The target was a phosphoesterase from Clostridia, possibly a single domain of the full protein. Its binding site comprised several beta strands, the adjoining loops and the edge of a helix. The binder was a 125-residue nanobody. No binding was measured; every structure and outcome described here was computed.

Target sequence: MLTVLTMKILCFSDSHGTNLYMKRALTMHPDAELVLFLGDGLDDADELAESDTRHRWLAVRGNCDRSTVFSGAQIKKTDFLTLKGRKIVFTHGDLYGAKYGDGGLLGLAKETDADIIVYGHTHSPRESYVELPGRGVYLFNPGSVGESFPHGASFGIITLDGDSVLFSHGKIPSSLSSYFK

Starting binder sequence: EVQLVESGGGLVQPGGSLRLSCAASGFTLGLDIIAWFRQAPGKEREGVSGIIALIERTYYADSVKGRFTISSDNAKNTVYLQMNSLRPEDTAVYYCARSKPGGYAFTNPEYYDYWGKGTLVTVSS

Folding the sequences together gives this model.
């Protein structure tokens, strides 16, 4: 009777040369079905996605990525999906000045009618909700899933459960962080 | 068991239209890519269009953009390919396929583990 109404999305960004922490996150969340990779480490993510037997992967390019291809598919710098009536726009964030404030991302939200913007680039995990005329938008950043000093590796989790959307972050301690304390 | 049954092929004049159907059974349309491939005699099988029904995401080969439209009817567990402005070079056997899990291009036949038997489309005067 009750179908699976809960959908878990893993969000990764800015792996910058390692897939170790993404592997750990995938192992910790075997119930996730969808993975969004937000750029700056396409090769790291692609290595996992090509052998992954559990998850659907979608990706966008970041400012440090030289490839335009992910698992043989041409990919964009900004892309979207619609799930349970919610429009999720995902982007690396560099095109929208994410390091300098929310203005560009809010412009993107208005242009696309996004309910959720998922972005990276800043390496800083963040969740915020902004009221716009006639609607609101979530801005969600998973942080960096690479060797992100001093905060350690971070990833994002979006949980869609009926009419609710929930955001959380996972954190994986970096072995290198002990050398800098 | 997983099955994909194509229908709707036939003979049509250049500039005409056809609608192909892919009826799926043994699974529910969701996060798998359901794609149409085509193969003309003496040529390699090529990706035409694909859909991920649950996230309303569609893909098109450049050669068919603007002429073909992929869609799904989730209640009927069926994927459709509306083919408009048909050309002689669209003549092929059209196959419906379901992807393996993972991340990959919709165009690579290596990443599909279930295939229909195909339906013939002939575009000729």
């Amino acid at each position: 009777m009750l179908t699976v109404l809960t959908m878990k999305i893993l969000c990764f960004s800015d792996s910058h040369g390692t897939n170790l922490y993404m592997k750990r996150a995938l192992t910790m969340h075997p119930d996730a079905e969808l993975v969004l990779f937000l750029g700056d480490g396409l090769d790291d993510a692609d290595e996992l996605a090509e052998s992954d037997t559990r998850h659907r992967w979608l990706a966008v390019r970041g400012n440090c990525d030289r490839s335009t291809v992910f698992s043989g598919a041409q990919i964009k710098k900004t892309d979207f999906l619609t799930l349970k009536g919610r429009k999720i726009v995902f982007t690396h964030g560099d095109l929208y000045g994410a390091k300098y404030g929310d203005g560009g991302l809010l412009g993107l939200a208005k242009e696309t009618d996004a309910d959720i913007i998922v972005y990276g680039h800043t390496h800083s995990p963040r969740e915020s909700y902004v009221e716009l005329p006639g609607r609101g938008v979530y801005l969600f950043n998973p942080g960096s899933v690479g060797e992100s000093f001093p905060h350690g590796a971070s990833f994002g989790i979006i949980t869609l459960d009926g009419d609710s959307v929930l955001f959380s972050h996972g954190k994986i301690p970096s072995s290198l962080s002990s050398y800098f304390k | 068991e997983v099955q994909l049954v194509e229908s709707g092929g036939g003979l049509v004049q250049p500039g005409g239209s056809l609608r192909l159907s892919c009826a799926a059974s043994g699974f529910t349309l969701g996060l798998d890519i359901i794609a149409w491939f085509r193969q003309a005699p003496g040529k390699e099988r090529e990706g035409v269009s694909g859909i991920i029904a649950l996230i309303e995401r569609t893909y098109y080969a450049d050669s068919v953009k603007g002429r073909f439209t992929i869609s799904s009817d989730n209640a009927k567990n069926t994927v459709y390919l509306q083919m408009n402005s048909l050309r002689p070079e669209d003549t092929a056997v059209y196959y419906c396929a379901r992807s393996k899990p993972g991340g990959y291009a919709f165009t690579n036949p290596e990443y599909y583990d279930y295939w229909g038997k195909g339906t013939l489309v002939t575009v000729s005067s």

Numbering runs sequentially along each chain, without an antibody numbering scheme. Residues belong to the binder unless marked as the target's. Of the three binding loops, CDR1 initially lay against target Glu33 and Arg56, CDR2 reached the strand from target Asp79 to Leu83, and CDR3 met the target loops around His55 and Ser71.

## Mutant 1: positions 31 and 103

With asparagine in place of Leu31 and tryptophan in place of Gly103, the binder ended up weaker in the prediction. In CDR1, Asn31 hydrogen-bonded to the backbone of target Glu33, a residue against which leucine had packed. In CDR3, Trp103 packed against target Trp57, Leu58, Phe70 and Ser71, but glycine's backbone hydrogen bond to Ser71 disappeared. The added contact did not make a better design.

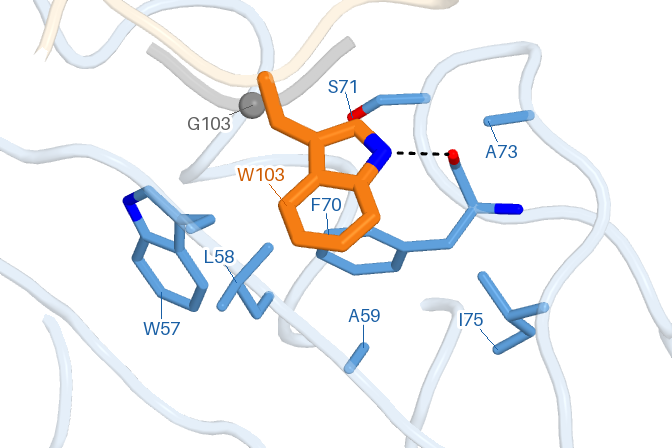
Tryptophan in place of Gly103 near target Trp57, Leu58, Phe70 and Ser71, with the old side chain gray, the new one orange and target residues blue. These views use one predicted model apiece and draw its polar contacts as dashes; the discussion ignores those that don't recur across predictions.

## Mutant 2: positions 55 and 56

Once tyrosine in place of Ile55 and leucine in place of Glu56 were introduced, the predicted interaction weakened greatly. No reliable binding arrangement emerged. Ile55 had packed against target Leu81 and Leu83, and Glu56 against target Thr82. Tyrosine's bulk may have suited that leucine patch poorly.

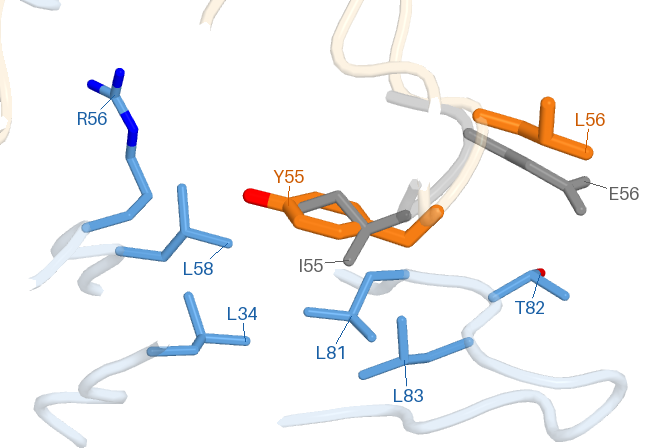
Tyrosine in place of Ile55 and leucine in place of Glu56, near target Leu81, Thr82 and Leu83.

## Mutant 3: positions 52 and 99

Carrying aspartate in place of Ile52 and glutamate in place of Ser99, the binder was probably much weaker than the best design so far. Ile52 had packed against target Arg56, and Ser99 had hydrogen-bonded to it. Acids might seem natural partners for arginine, but the model could not place this mutant confidently, leaving the cause unclear.

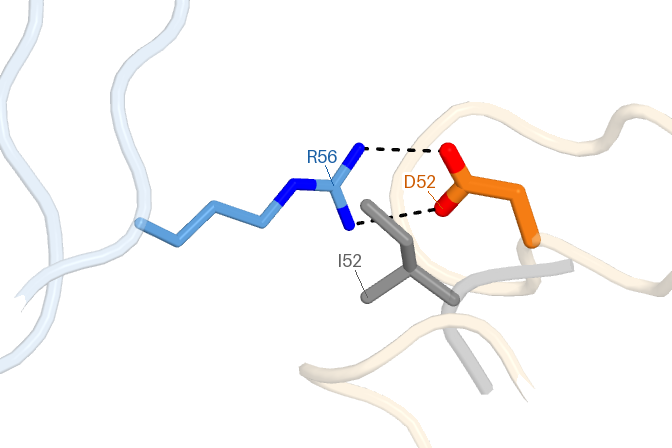
Aspartate in place of Ile52, beside target Arg56.

## Mutant 4: positions 55 and 102

For phenylalanine in place of Ile55 and glutamine in place of Gly102, the model indicated severely impaired binding. Phe55 kept the leucine contacts and added target Leu34 and Leu58. Gln102, however, lost glycine's backbone hydrogen bonds to target His55 and Arg56, suggesting that a side chain disturbed the close approach of CDR3.

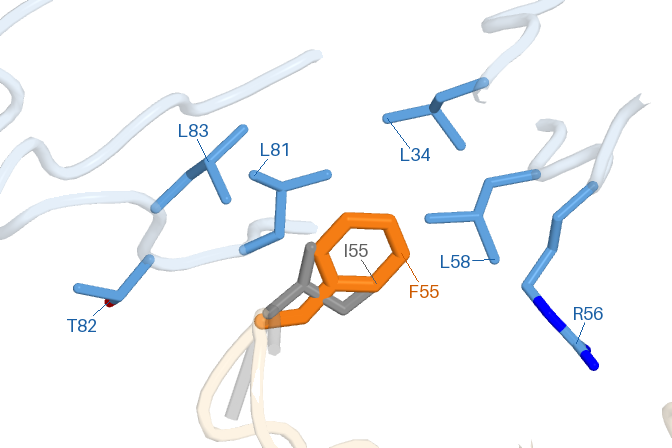
Phenylalanine in place of Ile55, among target Leu34, Leu58, Leu81 and Leu83.

## Mutant 5: positions 31 and 103

Tyrosine in place of Leu31 and alanine in place of Gly103 left a far weaker predicted binder. Its position on the target was uncertain. The original residues had made backbone hydrogen bonds to target Arg56 and Ser71, respectively, and neither substitution could be blamed alone.

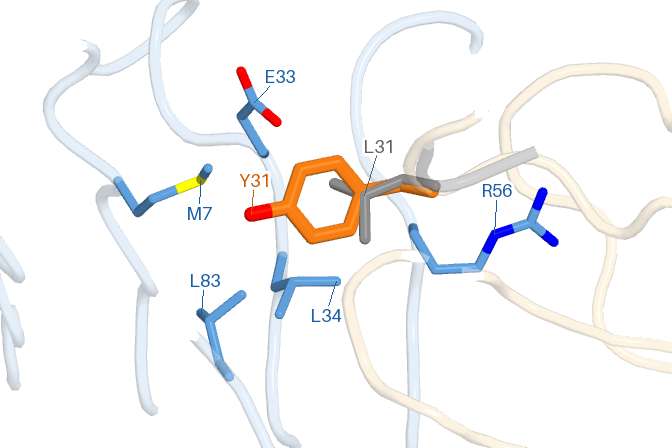
Tyrosine in place of Leu31, near target Met7, Glu33 and Arg56.

## Mutant 6: positions 54 and 102

After glutamate in place of Leu54 and asparagine in place of Gly102 were introduced, the modelled interaction persisted about unaltered. Glu54 traded packing against target Met7 for a salt bridge to target Lys84. Asn102 lost glycine's hydrogen bonds but made one to the backbone of target Glu50, while Gly103 bonded to target Arg56. These replacements may have offset the losses. Neither substitution was kept.

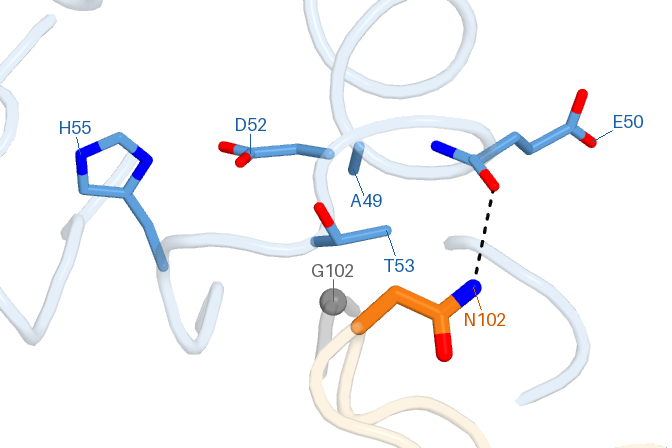
Asparagine in place of Gly102, near target Glu50, Asp52 and His55.

## Mutant 7: positions 55 and 59

With lysine in place of Ile55 and leucine in place of Tyr59, the binder was expected to be much weaker than the best design so far. No dependable complex was obtained. Tyr59 had only grazed target Leu58, so a charge among the target leucines around position 55 seemed the likelier problem.

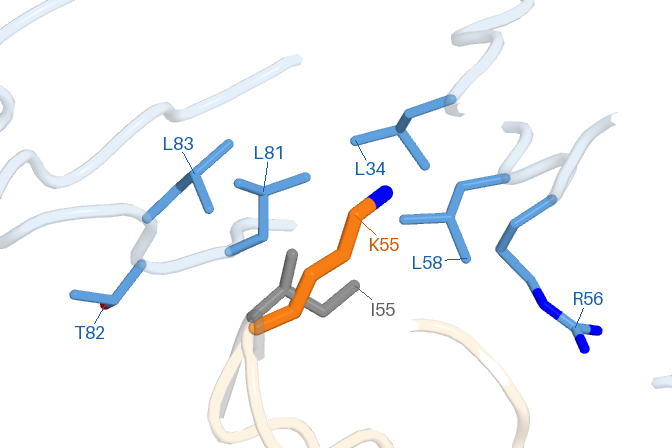
Lysine in place of Ile55, laid onto the earlier design's pose near target Leu34, Leu81 and Leu83.

## Mutant 8: positions 52 and 59

The prediction for glutamine in place of Ile52 and arginine in place of Tyr59 was essentially unaltered binding. Neither new residue engaged the target appreciably. Target Arg56 lost contacts with positions 31, 33 and 52 but gained a salt bridge from Asp32, perhaps in compensation. The starting design was retained.

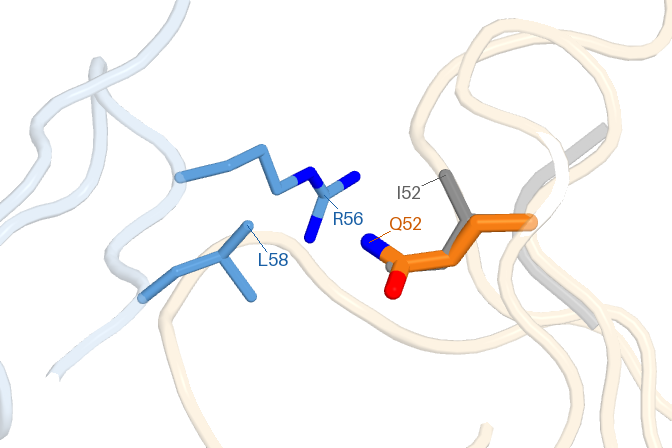
Glutamine in place of Ile52, near target Arg56 and Leu58.

## Mutant 9: positions 104 and 107

Given glycine in place of Tyr104 and tyrosine in place of Thr107, the binder came out stronger in the prediction. Position 104 only brushed the target before and after. Tyr107 hydrogen-bonded to the backbone of target Gly72, whereas threonine had made no lasting contact. Tyrosine's longer reach plausibly helped, although glycine might also have relaxed CDR3. This mutant became the best design so far, and both substitutions were carried forward.

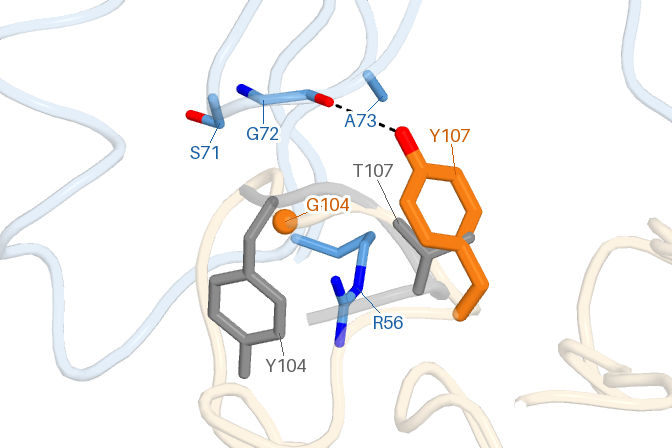
Glycine in place of Tyr104 and tyrosine in place of Thr107, near target Ser71, Gly72 and Ala73.

## Mutant 10: positions 54 and 55

Once arginine in place of Leu54 and leucine in place of Ile55 were introduced, the computed interaction stayed about the same. Arg54 exchanged packing against target Leu83 for a salt bridge to target Glu33. Leu55 packed against target Leu34 and Leu81 and kept the backbone hydrogen bond to target Thr82. A similarly sized aliphatic residue apparently fitted, but neither substitution was adopted.

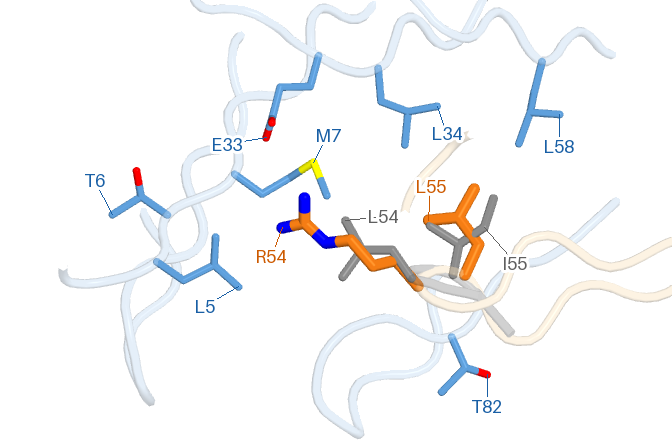
Arginine in place of Leu54 and leucine in place of Ile55, near target Met7, Glu33, Leu34 and Thr82.

## Mutant 11: positions 33 and 99

Carrying threonine in place of Ile33 and tyrosine in place of Ser99, the binder was probably weaker than the best design so far. Thr33 hydrogen-bonded to target Arg56, against which isoleucine had packed. Serine's hydrogen bond to that arginine vanished, as did one from the Lys100 backbone, suggesting that tyrosine was too large here.

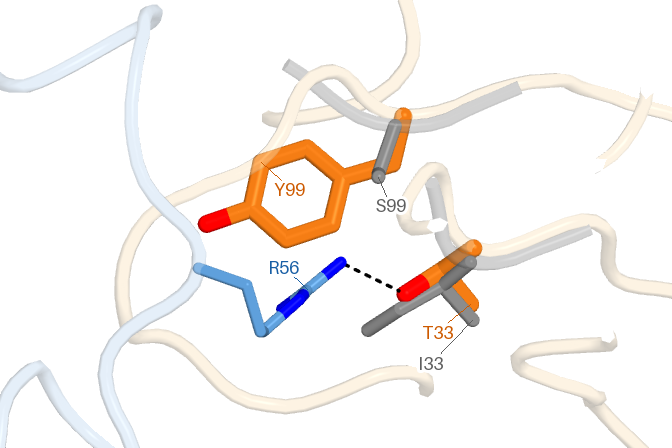
Threonine in place of Ile33 and tyrosine in place of Ser99, beside target Arg56.

## Mutant 12: positions 32 and 102

For glutamate in place of Asp32 and tyrosine in place of Gly102, the model gave greatly impaired binding. Position 32 remained marginal to the interface. Tyr102 forfeited glycine's backbone hydrogen bonds to target His55, Trp57 and Arg56 and, unlike the earlier asparagine, formed no replacement, which likely accounted for the decline.

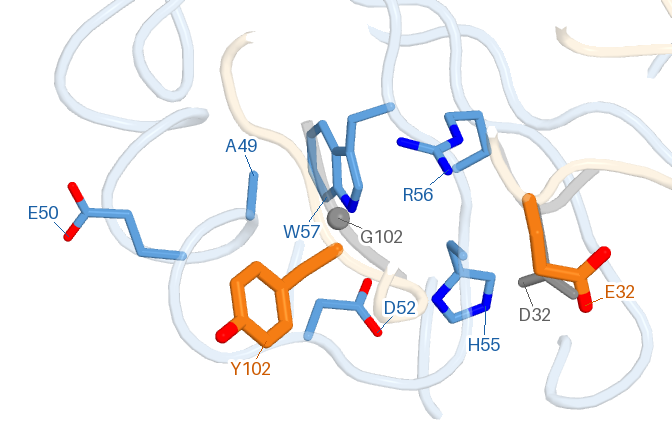
Glutamate in place of Asp32 and tyrosine in place of Gly102, near target Asp52, His55, Arg56 and Trp57.

## Mutant 13: positions 99 and 102

Glycine in place of Ser99 and tyrosine in place of Gly102 produced a much weaker predicted binder. Tyr102 again lost the backbone bonds, and target Arg56 also lost its hydrogen bonds from positions 99 and 100. Two large declines with different accompanying substitutions pointed toward the tyrosine.

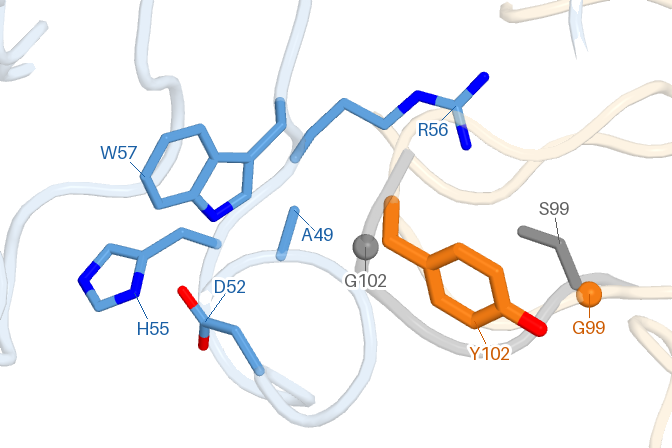
Glycine in place of Ser99 and tyrosine in place of Gly102, near target His55, Arg56 and Trp57.

## Mutant 14: positions 57 and 103

When proline in place of Arg57 and serine in place of Gly103 were introduced, the predicted interaction weakened sharply. The model found no convincing placement. Gly103 had made only slight contact, whereas Arg57 had formed a salt bridge with target Asp79 and a hydrogen bond to the backbone of target Phe80. Proline could supply neither, making it the likelier cause.

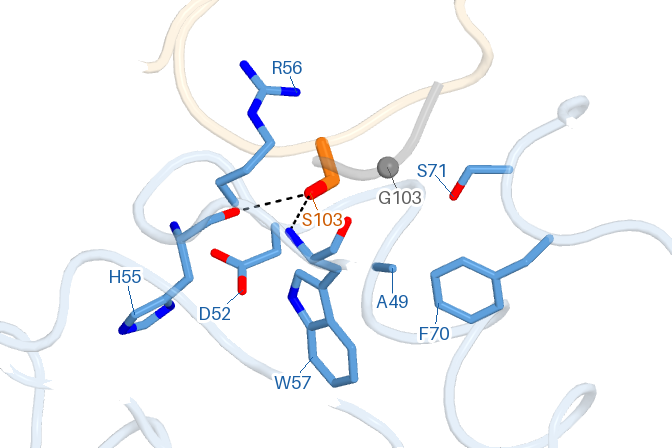
Serine in place of Gly103, near target Arg56, Trp57, Phe70 and Ser71.

## Mutant 15: positions 33 and 107

With leucine in place of Ile33 and phenylalanine in place of Tyr107, the binder was likely weaker than the best design so far. Leu33 largely lost the packing against target Arg56. Phe107, lacking a hydroxyl, could not hydrogen-bond to target Gly72. Either loss could have contributed.

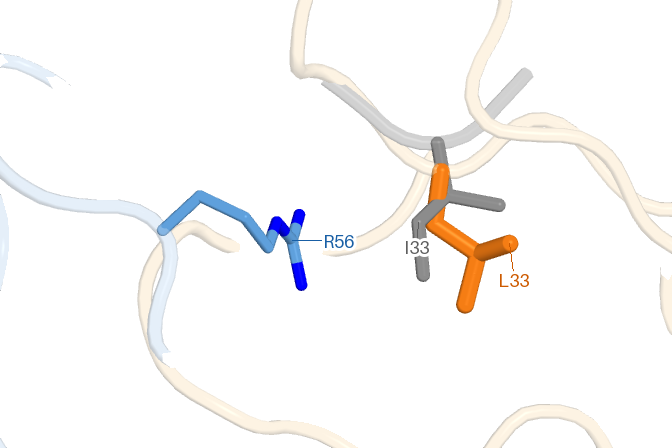
Leucine in place of Ile33, beside target Arg56.

## Mutant 16: positions 33 and 105

The model's result for tyrosine in place of Ile33 and glycine in place of Ala105 was severely impaired binding. Tyr33 still packed against target Arg56. Gly105 lost alanine's packing against target Ala73 and its backbone hydrogen bond to target Ser71, and Tyr107 released target Gly72. Added flexibility may have loosened this stretch of CDR3.

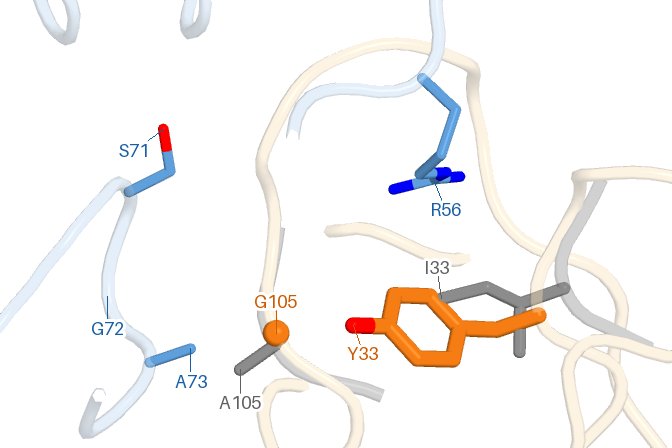
Tyrosine in place of Ile33 and glycine in place of Ala105, near target Arg56, Ser71, Gly72 and Ala73.

## Mutant 17: positions 52 and 54

Given tyrosine in place of Ile52 and methionine in place of Leu54, the binder ended up far weaker in the prediction. Tyr52 packed against target Arg56, which isoleucine now only skimmed, and Met54 added target Val4 to leucine's contacts. Arg57 lost its hydrogen bond to target Phe80, but the contacts did not readily explain so large a decline.

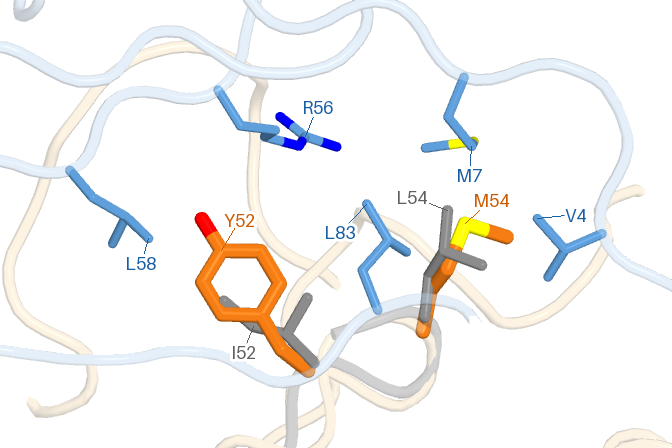
Tyrosine in place of Ile52 and methionine in place of Leu54, near target Val4, Met7, Arg56 and Leu83.

## Mutant 18: positions 57 and 103

Once lysine in place of Arg57 and alanine in place of Gly103 were introduced, the predicted interaction strengthened. Lys57 gave up packing against target Leu58 but preserved the bonds to target Asp79 and Phe80. Ala103 packed against target Phe70, and Tyr111 gained a hydrogen bond to target Arg56. Both substitutions were kept, though neither could be credited alone. Alanine's presence here suggested that Tyr31 had been the liability in mutant 5, although the surrounding loop had since changed.

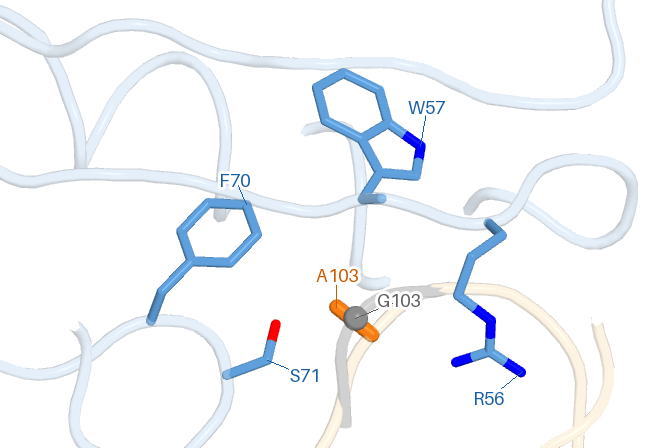
Alanine in place of Gly103, near target Arg56, Trp57, Phe70 and Ser71.

## What the predictions favored

Mutant 18 was the best design overall, combining Lys57, Ala103, Gly104 and Tyr107. Its interface was modelled with confidence, and its predicted binding far exceeded that of the starting design.

Final binder sequence: EVQLVESGGGLVQPGGSLRLSCAASGFTLGLDIIAWFRQAPGKEREGVSGIIALIEKTYYADSVKGRFTISSDNAKNTVYLQMNSLRPEDTAVYYCARSKPGAGAFYNPEYYDYWGKGTLVTVSS

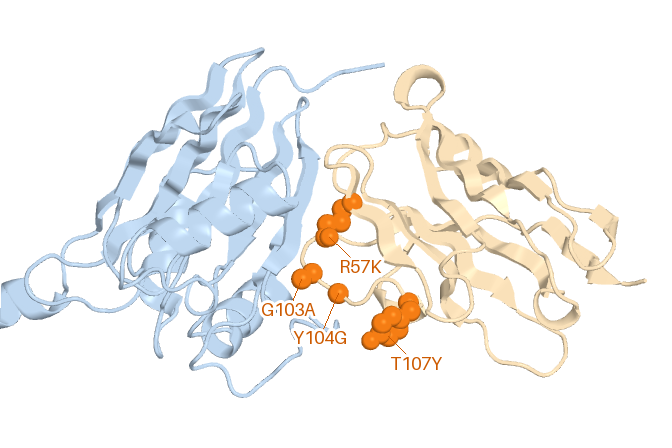
The whole final complex, with the target pale blue, the binder pale orange and side chains differing from the start as orange spheres.

The predictions favored surrounding target Arg56 with packing from Leu31 and Ile33, hydrogen bonds from Ser99 and Tyr111, and backbone bonds from positions 31, 100 and 102. In CDR2, they favored a medium-sized aliphatic residue at 55 against the target's leucines and a positive side chain at 57 for target Asp79, while position 54 accepted either charge. In CDR3, they favored glycine at 102, alanines at 103 and 105 against target Phe70 and Ala73, and tyrosine at 107 to reach target Gly72.

Because substitutions came in pairs, the features to avoid remained inferences: aromatic residues or lysine at 55, proline at 57, glutamine or tyrosine at 102, glycine at 105, and replacement of Leu31, Ile33 or Ser99. Extra bulk often added contacts without improving predicted binding, whereas the favored designs kept CDR3 close enough to hydrogen-bond with the target's backbone.